The target is an HTH marR-type domain-containing protein from Alphaproteobacteria.

Target sequence: MSTYPDAPGHRNVETSIAAANDIAPKLGRLQRMAEGAIRDAGAHGLTADELAARLDMDRWSIQPRTSELRRKGLIRDSGQRRPNSTGKLAIVWIAA

Starting antibody Fv, with VH and VL each numbered sequentially: VH: QVQLVQSGAEVKKPGASVKVSCKASGYTFDSPRMNWMRQAPGQGLEWMGWINLVLDTTTYADKFQGRVTFTLDTSISTAYMELSRLRSDDTAVYYCARKVWEGVRILSFKWGQGTLVTVSS VL: DVVMTQSPLSLPVTLGQPASISCRSSQSLLDSNGNNNLHWYLQKPGQSPQLLIYLASNRAWGVPDRFSGSGSGTDFTLKISRVEAEDVGVYYCMQDLQGRWTFGQGTKLEIK

Predicted complex (target, then binder):
Amino acid sequence: MSTYPDAPGHRNVETSIAAANDIAPKLGRLQRMAEGAIRDAGAHGLTADELAARLDMDRWSIQPRTSELRRKGLIRDSGQRRPNSTGKLAIVWIAA
Amino acid sequence: QVQLVQSGAEVKKPGASVKVSCKASGYTFDSPRMNWMRQAPGQGLEWMGWINLVLDTTTYADKFQGRVTFTLDTSISTAYMELSRLRSDDTAVYYCARKVWEGVRILSFKWGQGTLVTVSS
Amino acid sequence: DVVMTQSPLSLPVTLGQPASISCRSSQSLLDSNGNNNLHWYLQKPGQSPQLLIYLASNRAWGVPDRFSGSGSGTDFTLKISRVEAEDVGVYYCMQDLQGRWTFGQGTKLEIK
């Protein structure tokens, strides 16, 4: 596998060399963008896939942000579920 | 509202490079990808790739891999597209564009005004 | 990459009559969120492309209601219920599923 994709090891463009070299400040920006998008979605909320689509990014770049924001108490599980890209029901996140 | 303002027209000789700028203004926290397209005279639109304005990562369309470089200067909110080893068939209008969500249900695409690059001997 | 095929490529229309443009993708544009990632643009002579329809069927701000989009999956249609002189230009469909953009070849609409 080269630097780009495949099945099953999918391409992860957003996590390339730049992310490895200066990740901490960029994660803070991603968290604020993710939190803002979830807050803007109000009671409807967003799954991780919906959030990634909203931010025009790959899910793997965004998924960890939901865990981080939940640990910070900035978002919470709405109790609702919607299908994700694998067909499984995913948490619908809302602002805390 | 989001606005994208591109640098002015350029005339280049074959073999040279060109660097087109695209300055973003207005507030947005939704889409970090700045897309680049071009359109040769009388031809259709051709996607060249994008740069992620947050992660500083890039994707290039296969046709341009090895000749195009996208860069970012966050201090002035400006993205750059540099195309090297120019040929006469690189003559085109070059565009930057962003996908932008406005509220929950409204999607828009904001395009720069275009930059004509003419490659001639 | 996803290939976008438009039909027809040239569309002469009598003023006041309806027009229809087809766009077909080489793979489904329906994402897991229920959106069809297909958009329609109009490029009027000498201008940058302007968004007409986003996500297959939603009119962009300021677009007259004589424009409508429909379709799902791989087959999409743009309709103009009554063509006006200001509708002249080249129409493009565009997909952005998975973040890589591709455009149809364009359909040149002219008043005959």

Every structure and outcome here is a prediction, and nothing rests on a binding measurement.

## Variant 1: VH 32, VL 32 and 100

Combining VH P32Y with VL S32T and R100I sharply reduces predicted binding. In the starting sequence, VH P32 in CDR-H1 rests on a hydrophobic patch of target M33, L55 and M57, VL S32 touches target S85, and VL R100 has no stable contact. The variant cannot be placed reliably, so the cause is unclear.

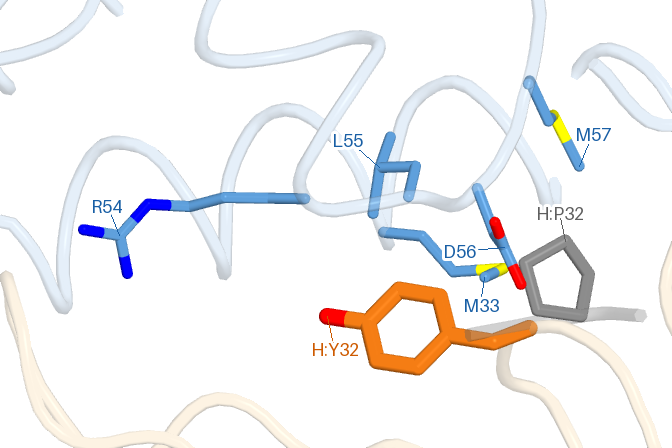
VH P32Y near target M33, L55 and M57, with the old side chain gray, the new one orange and target residues blue. In every panel, a dashed line is a polar contact in that particular model; the description keeps to bonds found in a majority of the models.

## Variant 2: VH 33, 101 and 104

With VH R33S, W101D and V104E, predicted affinity is far lower. VH R33 forms salt bridges with target E14, D56 and D58, while VH W101 and V104 hydrogen-bond to target R54. No dependable pose remains. Removing a cation and adding two acids probably suits this partly acidic surface poorly.

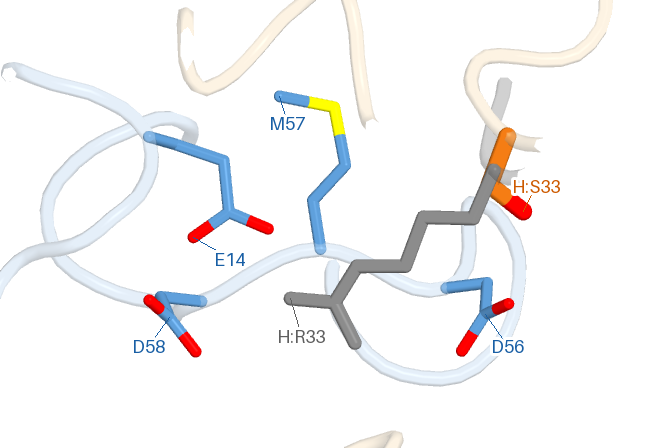
VH R33S overlaid on the parent's pose, with target E14, D56 and D58.

## Variant 3: VL 32

VL S32N improves predicted binding and gives the new parent sequence. Simple packing against target S85 becomes a hydrogen bond between backbones. Its CDR-L1 neighbours gain hydrogen bonds too, VL D31 to target S85 and VL N33 to the target D49 backbone. Asparagine may therefore help by reshaping the loop.

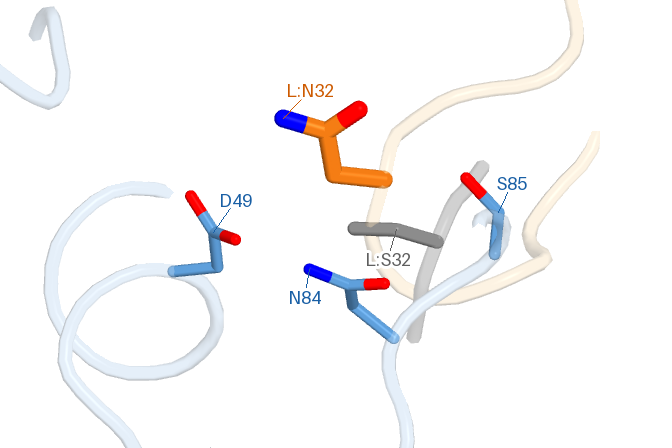
VL S32N beside target D49, N84 and S85.

## Variant 4: VH 52, 103 and 104

VH N52F, G103D and V104L together greatly reduce predicted binding. In the parent, VH N52 grazes target M57, VH G103 grazes target R54, and VH V104 lies against target A41 and H44. All three side chains grow, so crowding is plausible, but there is no trustworthy pose to check.

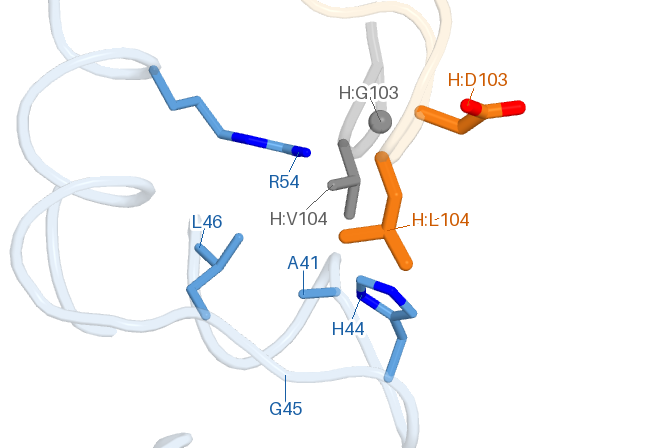
VH V104L and G103D near target A41, H44 and R54.

## Variant 5: VH 32 and 52, VL 31

For VH P32L and N52T with VL D31S, predicted affinity is much lower. The leucine covers the hydrophobic patch and bonds backbone to backbone with target L55, and the threonine meets target M57. However, VL positions 31 and 32 both lose their hydrogen bonds to target S85, and VH L55 loses its bond to target K26. These losses may outweigh the gains.

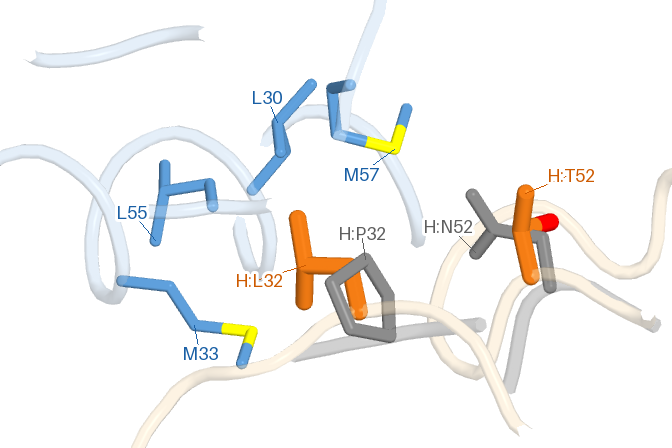
VH P32L and N52T with target M33, L55 and M57.

## Variant 6: VH 30, 31 and 32

VH D30G, S31G and P32F improve predicted binding, and all three enter the parent sequence. Where proline reached target L55 and M57, phenylalanine adds target M33 and a backbone bond to target L55. VH position 31 trades a hydrogen bond with target D56 for one to the target R54 backbone, and VH F29 settles on target M33.

The glycines may let CDR-H1 pair with the target backbone while seating the ring. Leucine made the same contacts in variant 5, so phenylalanine alone cannot take the credit.

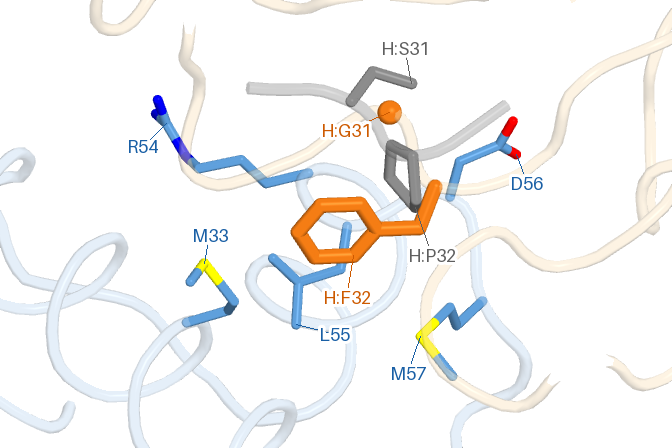
VH P32F and S31G with target M33, R54, L55 and M57.

## Variant 7: VH 56, VL 33

Pairing VH D56I with VL N33D strongly reduces predicted binding. Isoleucine touches target K26 but cannot keep the aspartate's salt bridge. VL N33, which hydrogen-bonded to the target D49 backbone, becomes an acid beside that acid, and VL N32 loses its bond to target S85. Charge repulsion is a likely contributor.

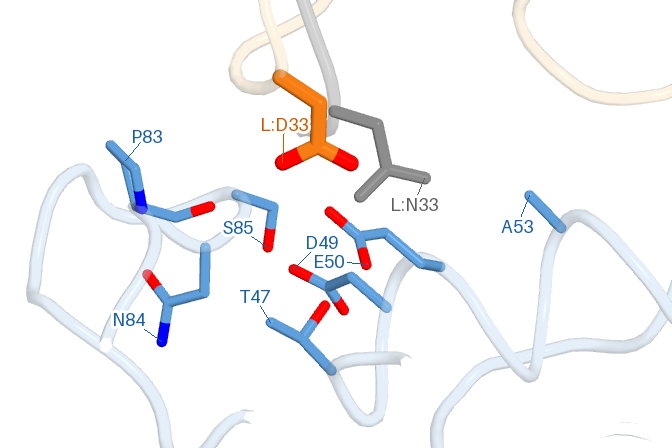
VL N33D near target D49, E50 and S85.

## Variant 8: VH 33, 56 and 103

VH R33M, D56G and G103Y leave predicted affinity far lower. Methionine cannot replace the arginine's salt bridges to target D56 and D58, and glycine cannot pair with target K26. Tyrosine adds bulk where the VH G103 backbone bonds to target R54. With no credible pose, these possible costs cannot be separated.

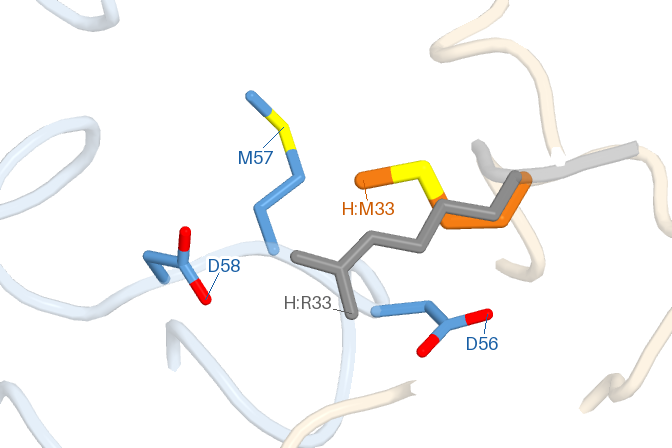
VH R33M overlaid on the parent's pose, with target D56, M57 and D58.

## Variant 9: VH 57

After VH T57I, predicted binding is essentially unchanged. Neither side chain holds a steady target contact in this background, which probably explains the tolerance. The parent sequence keeps threonine.

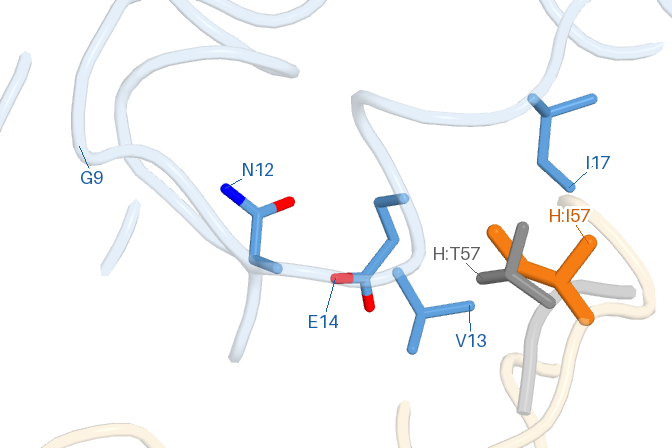
VH T57I with target V13, E14 and I17.

## Variant 10: VH 29 and 31

VH F29M with G31D reduces predicted binding severely. The VH F29 ring lies across target M33, G36 and A37, where small residues leave room on the helix, and VH G31 pairs with the target R54 backbone. Losing the flat ring or the glycine's flexibility could unseat CDR-H1, though the variant's pose is too uncertain to tell.

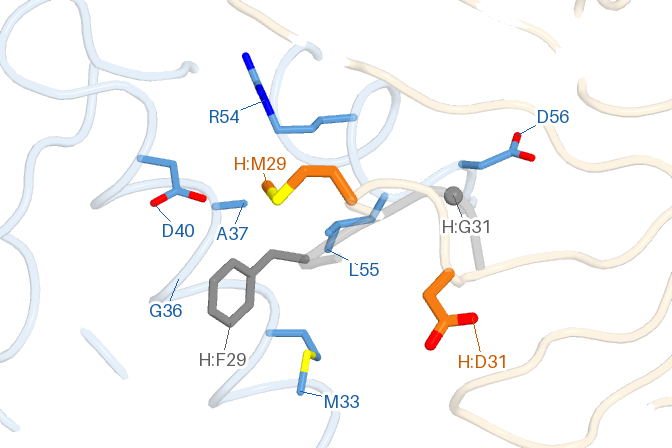
VH F29M and G31D overlaid on the parent's pose, with target M33, G36, A37 and R54.

## Variant 11: VH 30 and 101

With VH G30S and W101Y, predicted affinity is higher, and this becomes the parent sequence. Serine packs against target R54, which glycine only brushed. Tyrosine keeps the aromatic contact with that arginine but drops tryptophan's hydrogen bond to the target A53 backbone. Elsewhere, VH R33, W50 and N52 all engage target E14, while VH F32 leaves target M57.

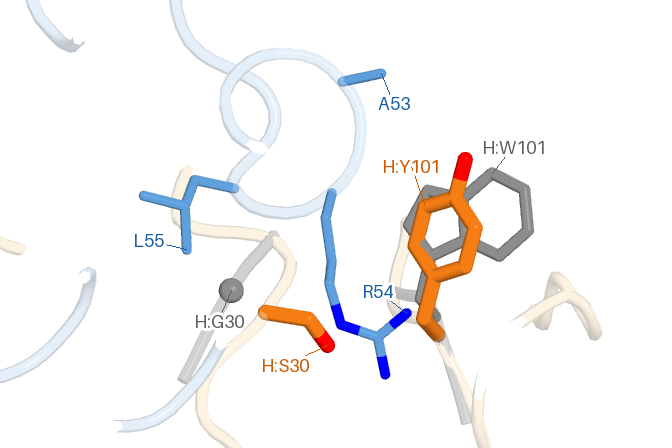
VH W101Y and G30S around target A53, R54 and L55.

## Variant 12: VH 56

VH D56E leaves predicted binding about the same and is not kept. The longer acid still lies against target K26 but loses the salt bridge, and the three new contacts with target E14 disappear. Neither that bridge nor those contacts seem essential.

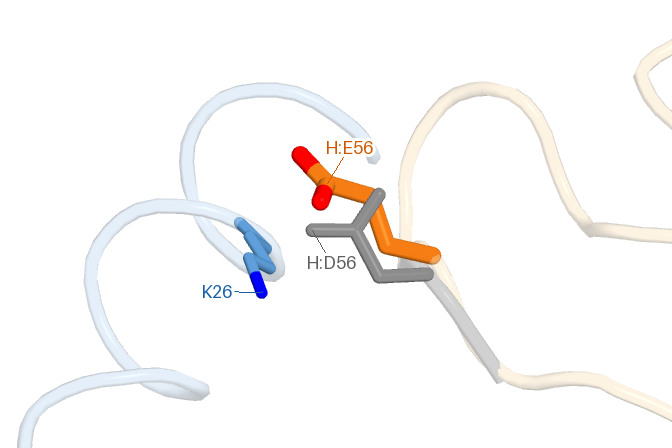
VH D56E beside target K26.

## Variant 13: VH 101

Restoring tryptophan through VH Y101W leaves predicted binding effectively unchanged, so tyrosine stays. Either ring rests on target R54, and VH W50 and N52 release target E14 at no evident cost. This points to VH G30S as the more useful change in variant 11.

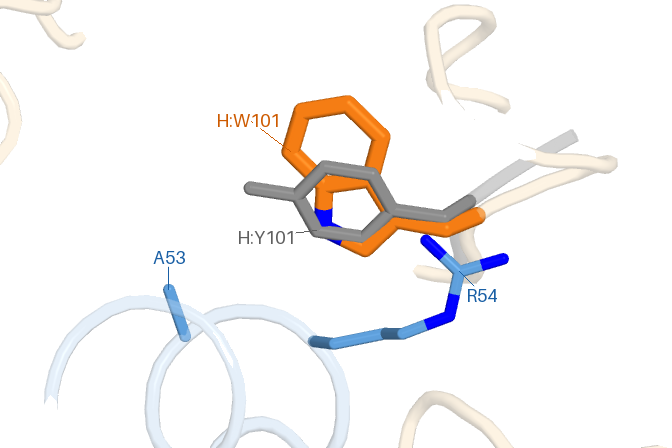
VH Y101W beside target A53 and R54.

## Variant 14: VH 27 and 33

VH Y27R plus R33D gives much lower predicted affinity. VH Y27 has no lasting contact, whereas VH R33 bridges target E14, D56 and D58. An aspartate should be repelled there, making the charge reversal the likelier cause, although no reliable pose confirms it.

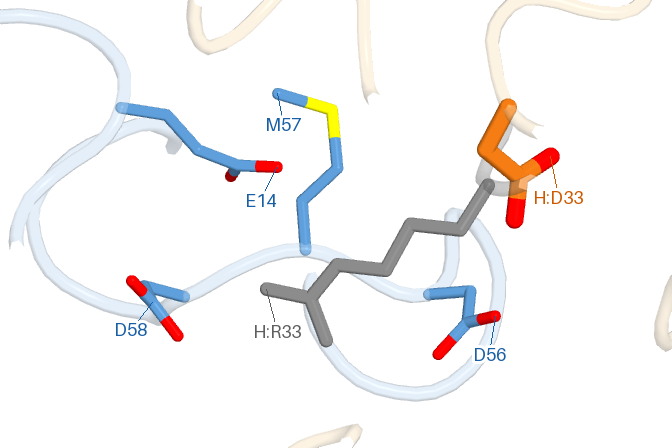
VH R33D overlaid on the parent's pose, with target E14, D56 and D58.

## Variant 15: VH 30, VL 32

VH S30D and VL N32S, both returns to starting residues, greatly reduce predicted binding. Packing of VH position 30 on target R54 fades to a glancing touch, and VL position 32 loses its backbone bond to target S85. The pose shifts, perhaps because two separate footholds loosen together.

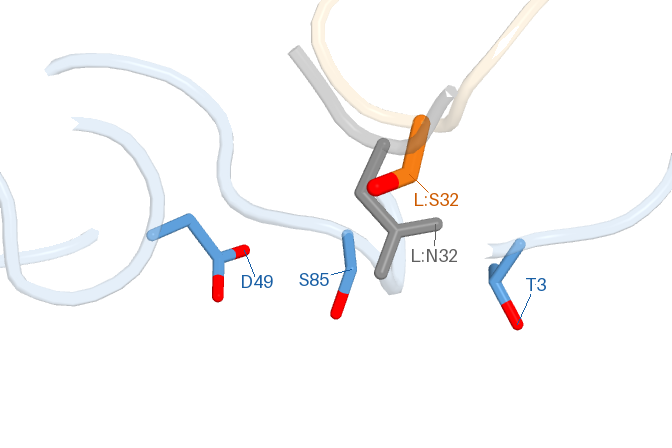
VL N32S near target D49 and S85.

## Variant 16: VH 53

VH L53D alone makes predicted affinity far lower. Leucine scarcely reaches target R29, while aspartate bonds to it through its backbone. Target K26 gains a hydrogen bond from VH L55 and loses its salt bridge with VH D56. Variant 12 lost that bridge harmlessly, so the contacts do not explain this result.

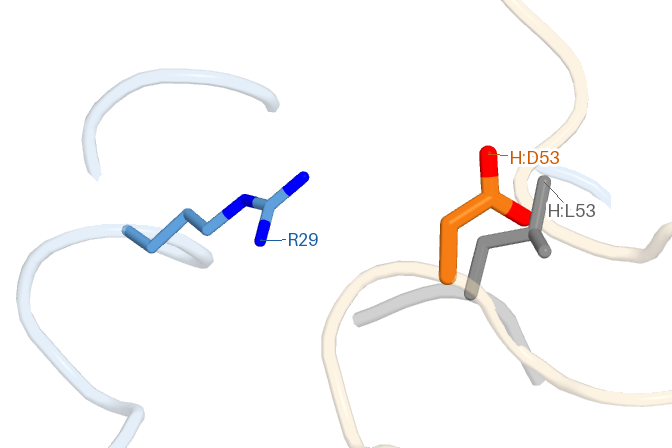
VH L53D beside target R29.

## Variant 17: VH 32 and 99

When VH F32Y accompanies K99T, predicted binding drops steeply. VH F32 sits on target M33 and L55, and VH K99 just reaches target D56. The variant has no convincing pose. A hydroxyl may be unwelcome on the hydrophobic patch, consistent with variant 1, but losing a cation near target D56 could also matter.

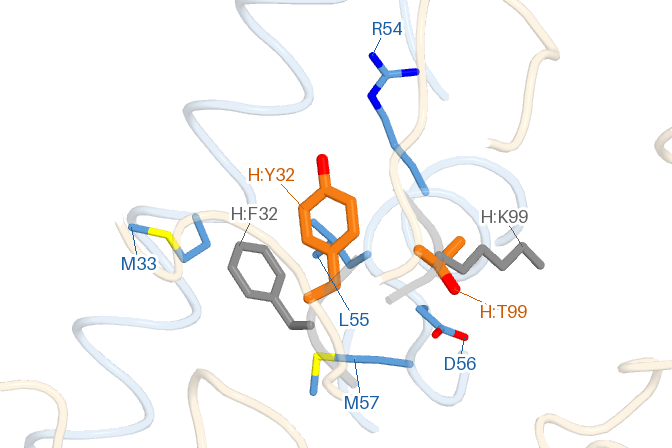
VH F32Y and K99T overlaid on the parent's pose, with target M33, L55 and D56.

## Variant 18: VH 50 and 53, VL 33

VH W50Q and L53Y with VL N33D reduce predicted binding heavily. In the parent, VH W50 touches target E14, VH L53 skims target R29, and VL N33 sits against target D49 and E50. Repulsion from those two acids may contribute, as in variant 7, but the complex cannot be modelled confidently.

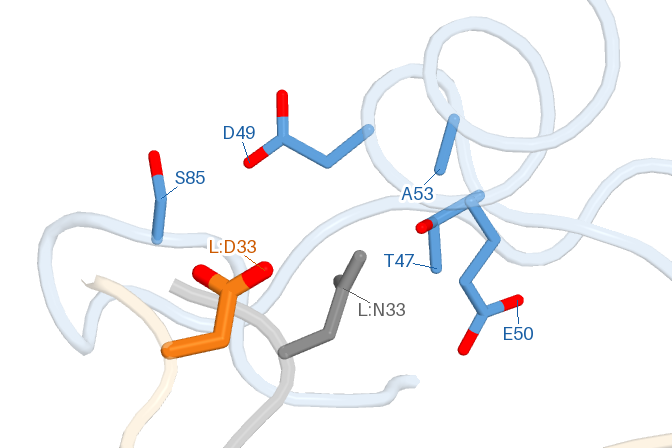
VL N33D with target T47, D49 and E50.

## What the predictions favor

The best design is variant 11, with far higher predicted affinity than the start and a confidently modelled interface. It carries VH D30S, S31G, P32F and W101Y, plus VL S32N.

Final sequence: VH: QVQLVQSGAEVKKPGASVKVSCKASGYTFSGFRMNWMRQAPGQGLEWMGWINLVLDTTTYADKFQGRVTFTLDTSISTAYMELSRLRSDDTAVYYCARKVYEGVRILSFKWGQGTLVTVSS VL: DVVMTQSPLSLPVTLGQPASISCRSSQSLLDNNGNNNLHWYLQKPGQSPQLLIYLASNRAWGVPDRFSGSGSGTDFTLKISRVEAEDVGVYYCMQDLQGRWTFGQGTKLEIK

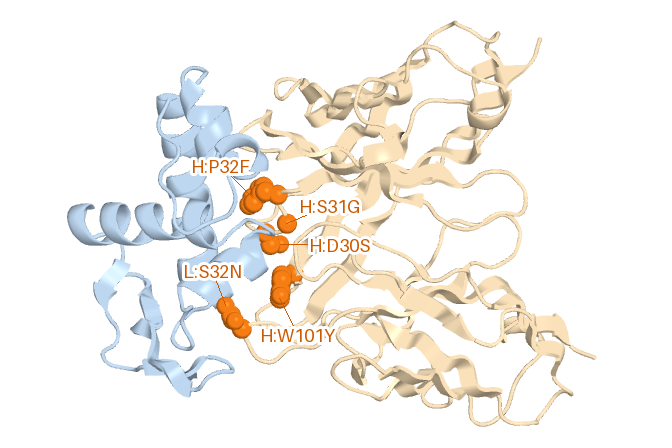
The final complex, with the target pale blue, the binder pale orange and side chains that differ from the start as orange spheres.

The predictions favor a CDR-H1 that combines hydrophobic packing with backbone pairing. Phenylalanines at VH 29 and 32 cover the surface around target M33, while small residues at VH 30 and 31 fit against target R54. Arginine at VH 33 complements target D56 and D58. Either tyrosine or tryptophan serves at VH 101 against target R54, which the backbone of VH G103 and V104 also holds. In CDR-L1, VL D31, N32 and N33 supply hydrogen bonds to target S85 and D49.

The clearest thing to avoid is aspartate at VH 53, which lowers predicted affinity by itself. Replacing VH R33, putting tyrosine at VH 32, enlarging VH G103 and placing an acid at VL 33 also look unfavorable, though each appears only alongside other changes.